The surface that this antibody Fv covered on its target, a bacterial MbtH-like domain-containing protein, ran from a small β-sheet across an adjoining helix to the loop beyond it. It mixed exposed tryptophans and leucines with scattered charged side chains.

Target sequence: MDELEDRRLYHVVVNDEEQYSIWADGSEIPAGWRTAGFTGDRAACLAHIEQVWTDLRPRSLREWAASNA

Starting design: VH: EVQLVESGGGLVQPGGSLRLSCAASGFTFSEYYMSWVRQAPGKGLEWVSLIRMLSGNAYYADSVKGRFTISRDNSKNTLYLQMNSLRAEDTAVYYCARLGFVGLKLGMDVWGQGTLVTVSS VL: DIQMTQSPSSLSASVGDRVTITCQASQDIYSYLNWYQQKPGKAPKLLIYDATSLHTGVPSRFSGSGSGTDFTFTISSLQPEDIATYYCQQGDPSPTTFGQGTKVEIK

Predicted structure:
Amino acid sequence: MDELEDRRLYHVVVNDEEQYSIWADGSEIPAGWRTAGFTGDRAACLAHIEQVWTDLRPRSLREWAASNA
Amino acid sequence: EVQLVESGGGLVQPGGSLRLSCAASGFTFSEYYMSWVRQAPGKGLEWVSLIRMLSGNAYYADSVKGRFTISRDNSKNTLYLQMNSLRAEDTAVYYCARLGFVGLKLGMDVWGQGTLVTVSS
Amino acid sequence: DIQMTQSPSSLSASVGDRVTITCQASQDIYSYLNWYQQKPGKAPKLLIYDATSLHTGVPSRFSGSGSGTDFTFTISSLQPEDIATYYCQQGDPSPTTFGQGTKVEIK
Repeated sequence: MDELEDRRLYHVVVNDEEQYSIWADGSEIPAGWRTAGFTGDRAACLAHIEQVWTDLRPRSLREWAASNA
Repeated sequence: EVQLVESGGGLVQPGGSLRLSCAASGFTFSEYYMSWVRQAPGKGLEWVSLIRMLSGNAYYADSVKGRFTISRDNSKNTLYLQMNSLRAEDTAVYYCARLGFVGLKLGMDVWGQGTLVTVSS
Repeated sequence: DIQMTQSPSSLSASVGDRVTITCQASQDIYSYLNWYQQKPGKAPKLLIYDATSLHTGVPSRFSGSGSGTDFTFTISSLQPEDIATYYCQQGDPSPTTFGQGTKVEIK
């Protein structure tokens, strides 16, 4: 069943801290996460994450830093 | 089969430079973030640096910013750490680690065996 | 940066004992906490991710619990091969921080 997993579709998912991950299609997305509107194979999802997740710090930390800079 | 092997450690004087390498095999290197973690003798683990898989954007612990440079060559499946202006407190075993998505977050799911860097007069 | 504080710094227990290690984060990290085992002279090894999930191949005597700021790692029945230092780590990729470690010894 290894070949089926290699062709598996994933969703790019995002949380309220604007952190991203991948989640296999067909599984319920965990609480606190939602689709980011991109679906593809693993490599495509990872490439999308590279484009959209430009600051790895959580949003709450980024907002704190901006207020105290 | 999945394996990380560090090399390039050794004895170096304060103010000197050293370049570490980490050879990866058994997985698609370009699909993983990579990290360096060090451990001074008798001490705990200290994160040093992280590099993204495609963009090459890098992040550093404050203790090494401006002195260390992480880089990668995806065509050679190799991670590097250029260490300049070395200090005695940089003495440690340096591990490379692969960061994979474990659940919804990144975790260091594969580690090398480490390479020792000793900074001493 | 999020500070990760482990307790105790070391402990000694007999084979078969239940061992508990705690880890406290300086702010809410939800369930995004990993546990690593480092045996003497060896590289660290991922045991638990997402606070409670066992990584592949990890024996069922290891478990994790907690969320928010307070997390617990448990070895239900200590074995001789479990002599190691255990580290917690927040699951954020950068910056990431480790707890200071808990050394577990037999007897």

All structures were predictions, and each effect on binding was judged from the modelled complex rather than measured. Binder residues are marked HC (heavy chain) or LC (light chain) and numbered sequentially along each chain; unmarked residues belong to the target. Each step edited the incumbent, the best design so far, and was compared with it.

Step 1 combined HC Arg52Asn/Leu54Glu/Ser55Thr/Leu104Tyr. In CDR-H2, all three original residues touched Glu50 on the helix, and HC Arg52 also hydrogen-bonded to the Trp53 backbone. In CDR-H3, HC Leu104 lay against Ser21, Trp23, Pro30 and Trp33, with a backbone hydrogen bond to Ser21. Computed binding fell sharply. The complex could no longer be modelled reliably, so the cause was uncertain, although a new glutamate beside Glu50 could have been repelled.

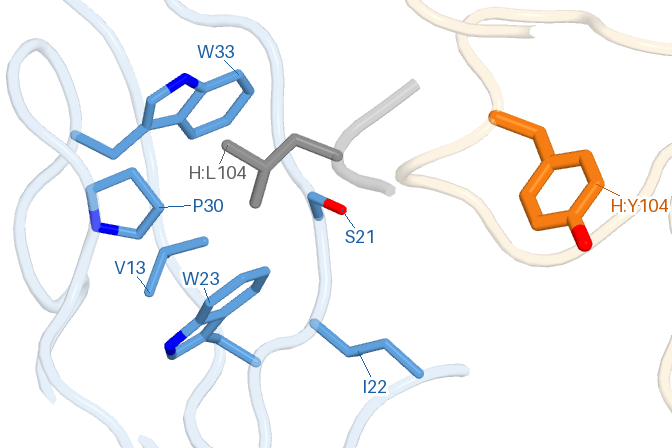
HC Leu104Tyr, laid onto the earlier pose near Ser21, Trp23, Pro30 and Trp33, with the old side chain gray, the new one orange and target residues blue. The close-ups each come from a single predicted structure, whose polar contacts are dashed; the text counts only contacts that most of the models share.

Step 2 paired HC Gly103Arg with LC Tyr32Arg. The glycine had grazed Ser21, while the tyrosine packed against Trp33 and hydrogen-bonded to it. The pair was predicted to destabilize the complex greatly. HC Arg103 made only glancing contacts, LC Arg32 lay on Pro58, and both HC Phe101 and HC Leu104 lost their packing on Ser21. A long side chain in place of glycine may have unseated CDR-H3 from the sheet.

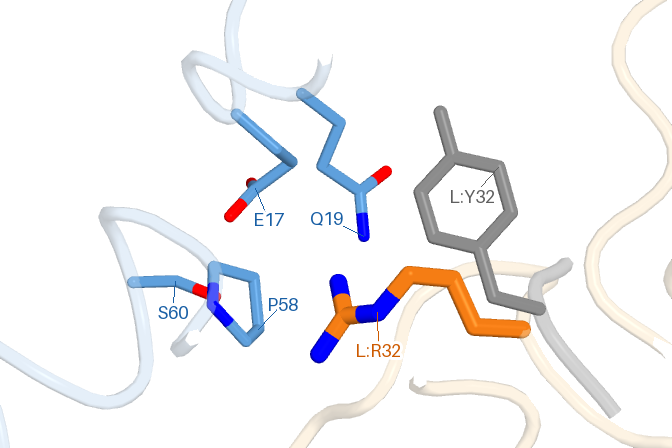
LC Tyr32Arg near Gln19 and Pro58, with the old binder laid onto the new pose.

Step 3 introduced HC Met53Thr/Gly107Ile. The methionine had rested on Leu46 and Glu50, and the glycine had no consistent target contact. The modelled interface improved, and both edits were kept. HC Thr53 hydrogen-bonded to Glu50 through its side chain and backbone, and HC Tyr33 also came to rest on that glutamate. The hydroxyl plausibly suited the carboxylate, but HC Ile107, though clear of the target, might equally have helped by shaping its loop.

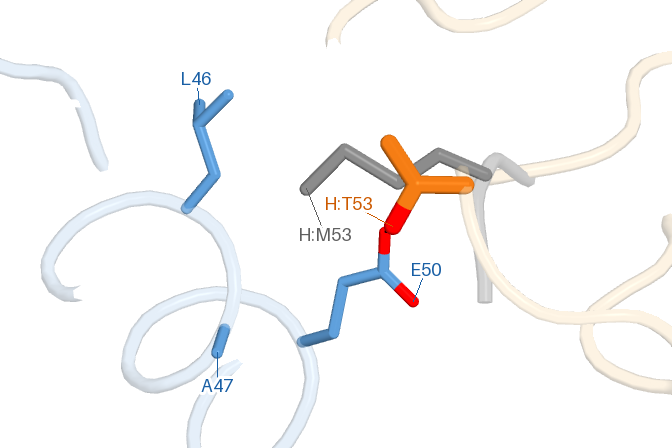
HC Met53Thr beside Leu46, Ala47 and Glu50.

Step 4 brought together HC Tyr33Phe/Thr53Met and LC Tyr30Leu/Pro95Asn. HC Tyr33 and HC Thr53 had engaged Glu50, LC Tyr30 had hydrogen-bonded to Glu17, and LC Pro95 had touched Arg57. Computed binding went up, making this variant the incumbent. HC Phe33 settled on Leu56, while the restored HC Met53 covered Leu46 and retained a backbone hydrogen bond to Glu50. HC Arg52 gained a salt bridge to Glu50; LC Leu30 still packed on Glu17, and LC Asn95 made no lasting contact. Better nonpolar cover of the two target leucines was a possible reason, and the threonine hydroxyl had evidently been dispensable.

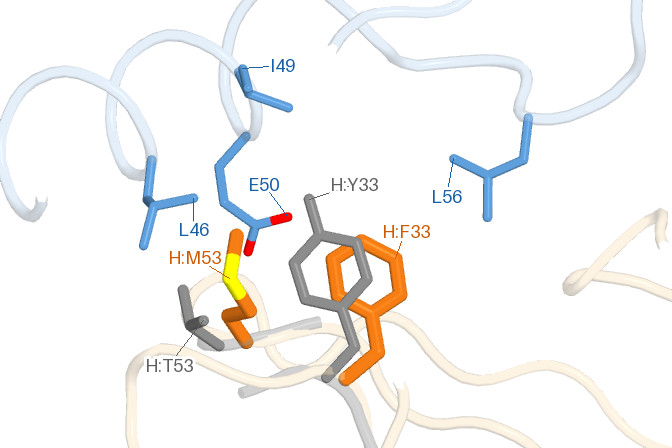
HC Thr53Met/Tyr33Phe with Leu46, Ile49, Glu50 and Leu56.

In step 5, the edits were LC Tyr32Met/Asp92Gln. By then the tyrosine hydrogen-bonded to Gln19 and packed on Pro58, and the aspartate lay against Arg57. This variant came out ahead in the prediction and was carried forward. LC Met32 kept the Pro58 contact, whereas LC Gln92 only brushed Arg57, Pro58 and Leu61. With contacts lost rather than gained, the structure offered no clear explanation.

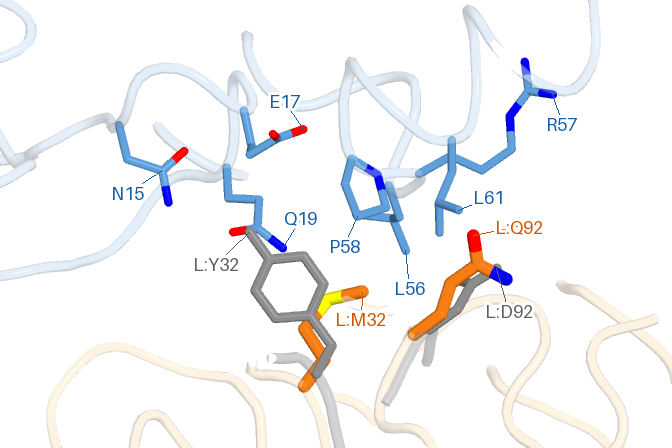
LC Tyr32Met/Asp92Gln near Gln19, Arg57, Pro58 and Leu61.

Step 6 tested HC Tyr32Gln/Arg52Tyr/Phe101Met with LC Asp28Glu. HC Tyr32 had skimmed Arg42, HC Arg52 held Glu50 and the Trp53 backbone, and HC Phe101 sat among Ser21, Leu46, Ile49 and Trp53; LC Asp28 had no regular partner. The set was computed to be highly unfavorable. HC Gln32 lost touch with the target, LC Glu28 reached Trp64, and HC Tyr52 kept the backbone bond without the salt bridge. HC Met101 only grazed Tyr20 and Trp53, and HC Leu104 lost hold of Ser21. Removing the ring between sheet and helix seemed the likeliest cause.

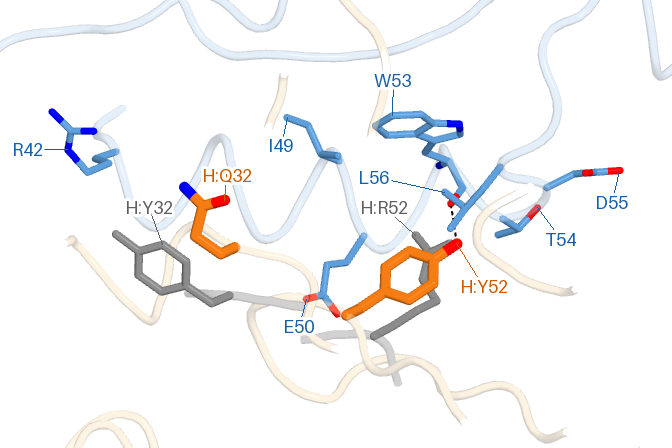
HC Arg52Tyr/Tyr32Gln with Arg42, Glu50, Trp53 and Leu56.

Step 7 joined HC Lys105Ser to the reversion LC Gln92Asp. The lysine had lain along Trp33, and the glutamine had lightly touched Arg57, Pro58 and Leu61. The modelled interface deteriorated badly. HC Ser105 scarcely reached Ser21, and LC Asp92 packed on Pro58. Farther away, HC Glu31 lost its salt bridge to Arg42, and HC Met53 left Leu46. Serine was probably too short to cover the tryptophan ring, although the aspartate may have shared responsibility.

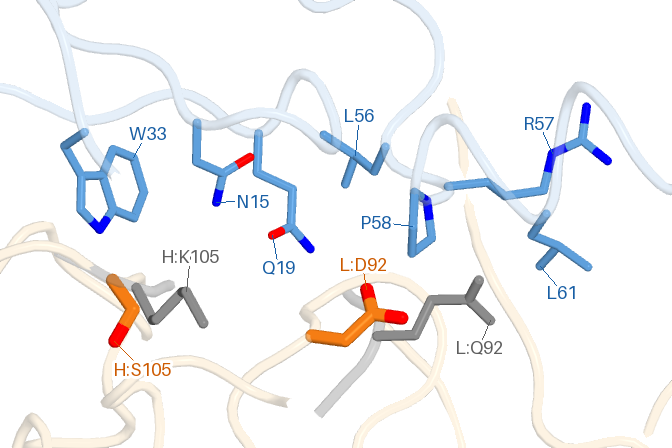
LC Gln92Asp and HC Lys105Ser near Trp33, Arg57 and Pro58.

Step 8 made the edits HC Phe33Leu/Leu54Ile. The phenylalanine had packed on Leu56, and the leucine on Ala47 and Glu50. Computed binding hardly moved, so the incumbent stayed. HC Ile54 reproduced the leucine's contacts, including its backbone hydrogen bond to Glu50, while HC Leu33 made only light contact with Leu56. Both sites appeared to tolerate these nonpolar exchanges.

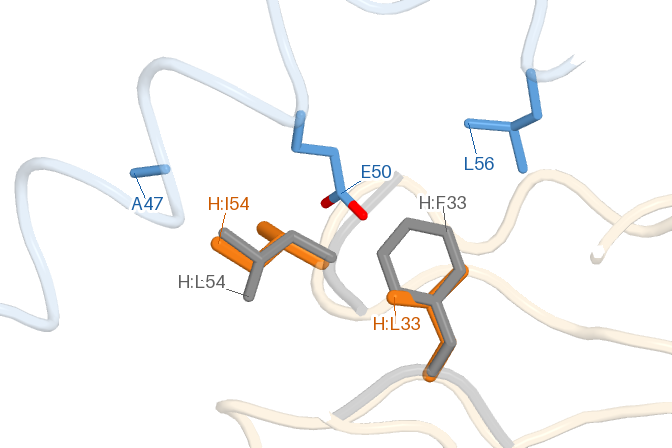
HC Leu54Ile/Phe33Leu beside Ala47, Glu50 and Leu56.

Step 9 turned to CDR-H3 with HC Leu104Thr/Leu106Arg. The first leucine had occupied the patch formed by Ser21, Trp23, Pro30 and Trp33, and the second had packed on Trp53. The variant came out far behind in the prediction. HC Thr104 still touched the two tryptophans and the proline but lost Ser21, hydrogen bond included. HC Arg106 lay on Trp33 instead of Trp53, and HC Lys105 lost its own Trp33 contact. Polar replacements probably fitted this largely nonpolar surface poorly.

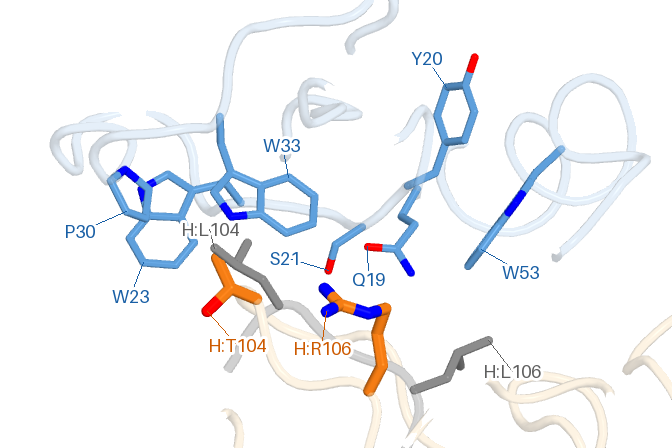
HC Leu104Thr/Leu106Arg among Ser21, Trp23, Pro30, Trp33 and Trp53.

Step 10 used HC Leu54Phe/Leu104Tyr, replacing the leucine on Ala47 and Glu50 and the one on the Trp23 patch. Computed binding went down. HC Phe54 preserved the old contacts, and HC Tyr104 kept its backbone hydrogen bond to Ser21 but no longer packed against that residue. The patch may have matched the shape of leucine better than that of a flat ring, though neither edit was tested alone.

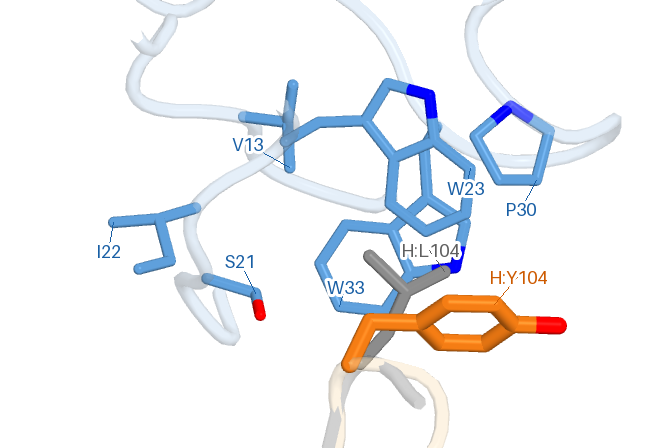
HC Leu104Tyr with Ser21, Trp23, Pro30 and Trp33.

Step 11 combined HC Arg52Phe with LC Leu30His. The arginine had supplied the Glu50 salt bridge and the bond to the Trp53 backbone, while the leucine rested on Glu17. Predicted stability was essentially unchanged, and the edits were not adopted. HC Phe52 packed on Glu50, Thr54 and Leu56, and LC His30 added a hydrogen bond to Glu17. These gains may have offset the arginine's lost polar contacts.

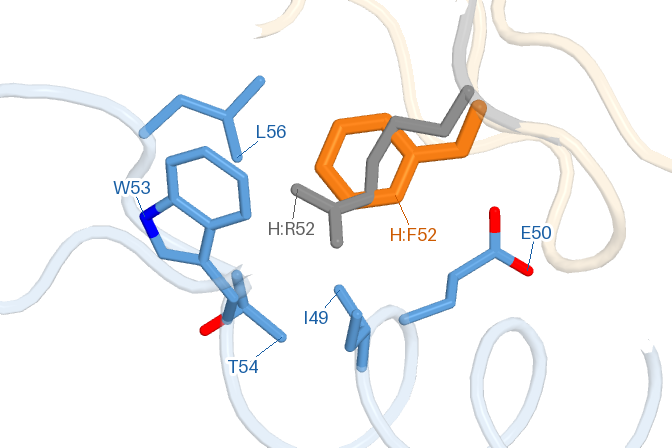
HC Arg52Phe near Glu50, Trp53, Thr54 and Leu56.

In step 12, HC Glu31Ser accompanied LC Ser94Ala. The glutamate had packed on Arg42 and Leu46 and paired its charge with Arg42; the serine had touched Leu56. The variant drew level in the prediction, leaving the incumbent in place. HC Ser31 kept only faint contacts and LC Ala94 no steady ones, but HC Tyr32 gained a hydrogen bond to Glu3. Either the salt bridge contributed little, as is common at an interface's edge, or the new bond compensated.

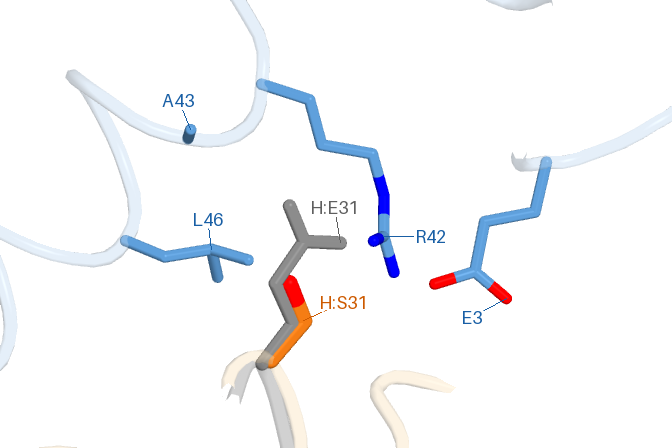
HC Glu31Ser with Glu3, Arg42 and Leu46.

Step 13 applied HC Met53Leu/Leu104Asn to the methionine on Leu46 and Glu50 and the leucine on the Trp23 patch. The edits were predicted to destabilize the complex severely. The binder shifted, leaving HC Leu53 on Ile49 and Glu50, and HC Asn104 loosely beside Asn15, Glu17 and Gln19. A polar amide was presumably unable to anchor CDR-H3 among the tryptophans.

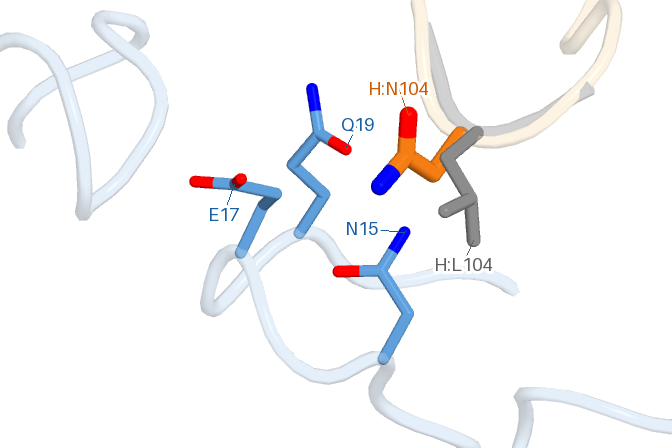
HC Leu104Asn near Asn15, Glu17 and Gln19, with the old binder laid onto the new pose.

Step 14 shortened two side chains through HC Glu31Asp/Phe101Val. The glutamate had engaged Arg42 and Leu46, and the phenylalanine had spanned Ser21, Leu46, Ile49 and Trp53. Computed binding dropped steeply. HC Asp31 retained the salt bridge, whereas HC Val101 merely brushed Ser21. This pointed to the lost ring, since valine is nonpolar but probably too small to reach both sheet and helix.

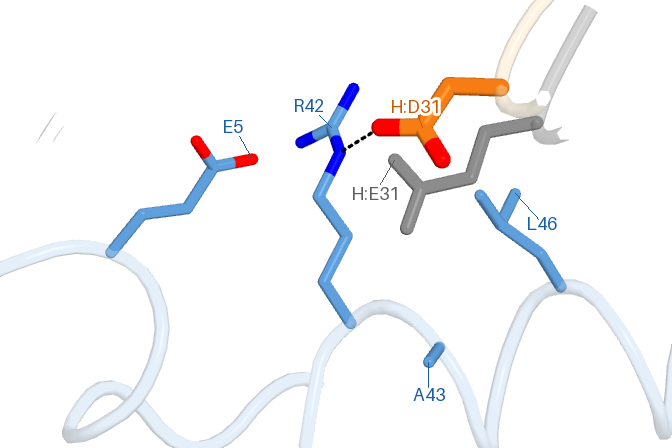
HC Glu31Asp beside Arg42, Ala43 and Leu46.

Step 15 paired HC Glu31Phe with LC Met32Tyr, exchanging the partner of Arg42 and the methionine on Pro58. The combination was computed to be roughly neutral and was not retained. HC Phe31 spread across Glu3, Leu4, Arg42, Ala43 and Leu46, HC Thr28 hydrogen-bonded to Glu3, and LC Tyr32 only skimmed Gln19. The broader packing may simply have balanced the loss of the salt bridge and the Pro58 contact.

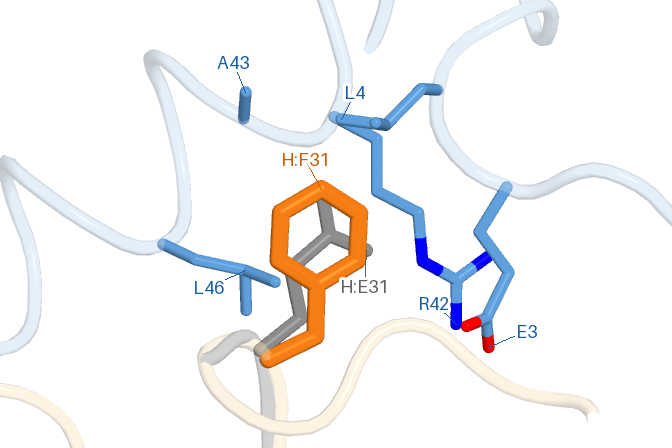
HC Glu31Phe with Glu3, Leu4, Arg42, Ala43 and Leu46.

Step 16 comprised HC Glu31Asp/Leu50Phe/Phe101His/Leu104Asp. HC Glu31 had paired with Arg42, HC Leu50 had grazed Leu56, and HC Phe101 and HC Leu104 had flanked Ser21 on nonpolar surfaces. The result was computed to be strongly unfavorable. No dependable model of the complex emerged, but making both CDR-H3 residues more polar, one of them charged, was a plausible cause.

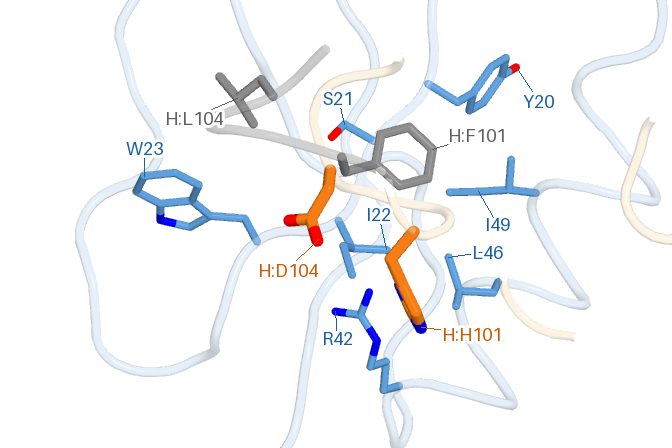
HC Leu104Asp/Phe101His, laid onto the earlier pose near Ser21, Trp23, Leu46 and Ile49.

Step 17 introduced HC Ser55Gln/Leu106Ser, where the serine had touched Glu50 and the leucine Trp53. The variant finished well behind in the prediction. Its position on the target was too uncertain to assign contacts. Glutamine might have crowded the CDR-H2 turn, or serine might have left Trp53 uncovered.

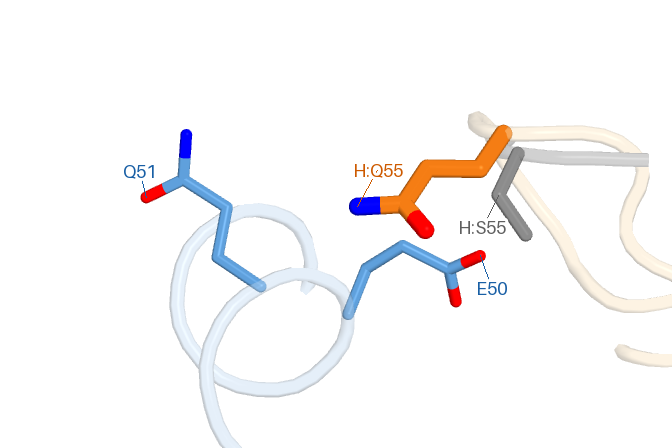
HC Ser55Gln beside Glu50 and Gln51.

The best design overall was therefore that of step 5, whose computed binding was far above that of the start. It carried HC Tyr33Phe/Gly107Ile and LC Tyr30Leu/Tyr32Met/Asp92Gln/Pro95Asn, with HC Met53 restored, and its interface was predicted with confidence.

Final design: VH: EVQLVESGGGLVQPGGSLRLSCAASGFTFSEYFMSWVRQAPGKGLEWVSLIRMLSGNAYYADSVKGRFTISRDNSKNTLYLQMNSLRAEDTAVYYCARLGFVGLKLIMDVWGQGTLVTVSS VL: DIQMTQSPSSLSASVGDRVTITCQASQDILSMLNWYQQKPGKAPKLLIYDATSLHTGVPSRFSGSGSGTDFTFTISSLQPEDIATYYCQQGQPSNTTFGQGTKVEIK

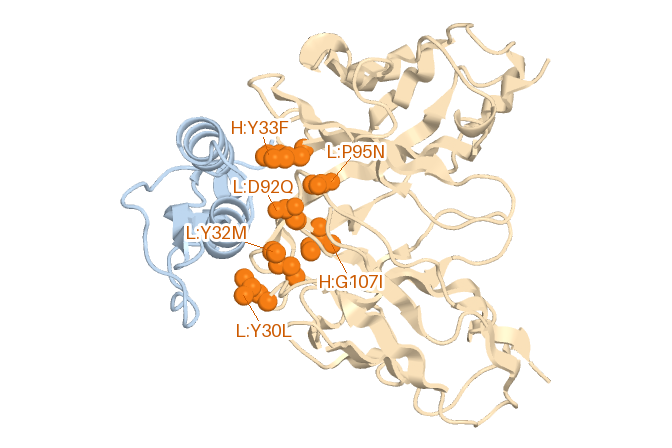
The whole final complex, with the target pale blue, the binder pale orange and side chains that differ from the start as orange spheres.

Against this target, the predictions favored a largely nonpolar CDR-H3. HC Phe101 supplied a ring between Ser21, Leu46, Ile49 and Trp53; HC Leu104 fitted Trp23, Pro30 and Trp33 while bonding to Ser21 through its backbone; and HC Lys105 and HC Leu106 laid their carbon chains on Trp33 and Trp53. Every variant that altered one of these came out behind, although each carried other edits too.

On the helix, the models favored surrounding Glu50 with backbone hydrogen bonds from HC Met53 and a nonpolar residue at HC 54, next to a small HC Ser55. HC Phe33 on Leu56 and LC Met32 on Pro58 belonged to favorable combinations. The salt bridges of HC Glu31 and HC Arg52 appeared replaceable when other contacts formed. The predictions argued against shrinking the CDR-H3 anchors or making them polar and, more tentatively, against bulk at HC 103 or an acidic side chain beside Glu50.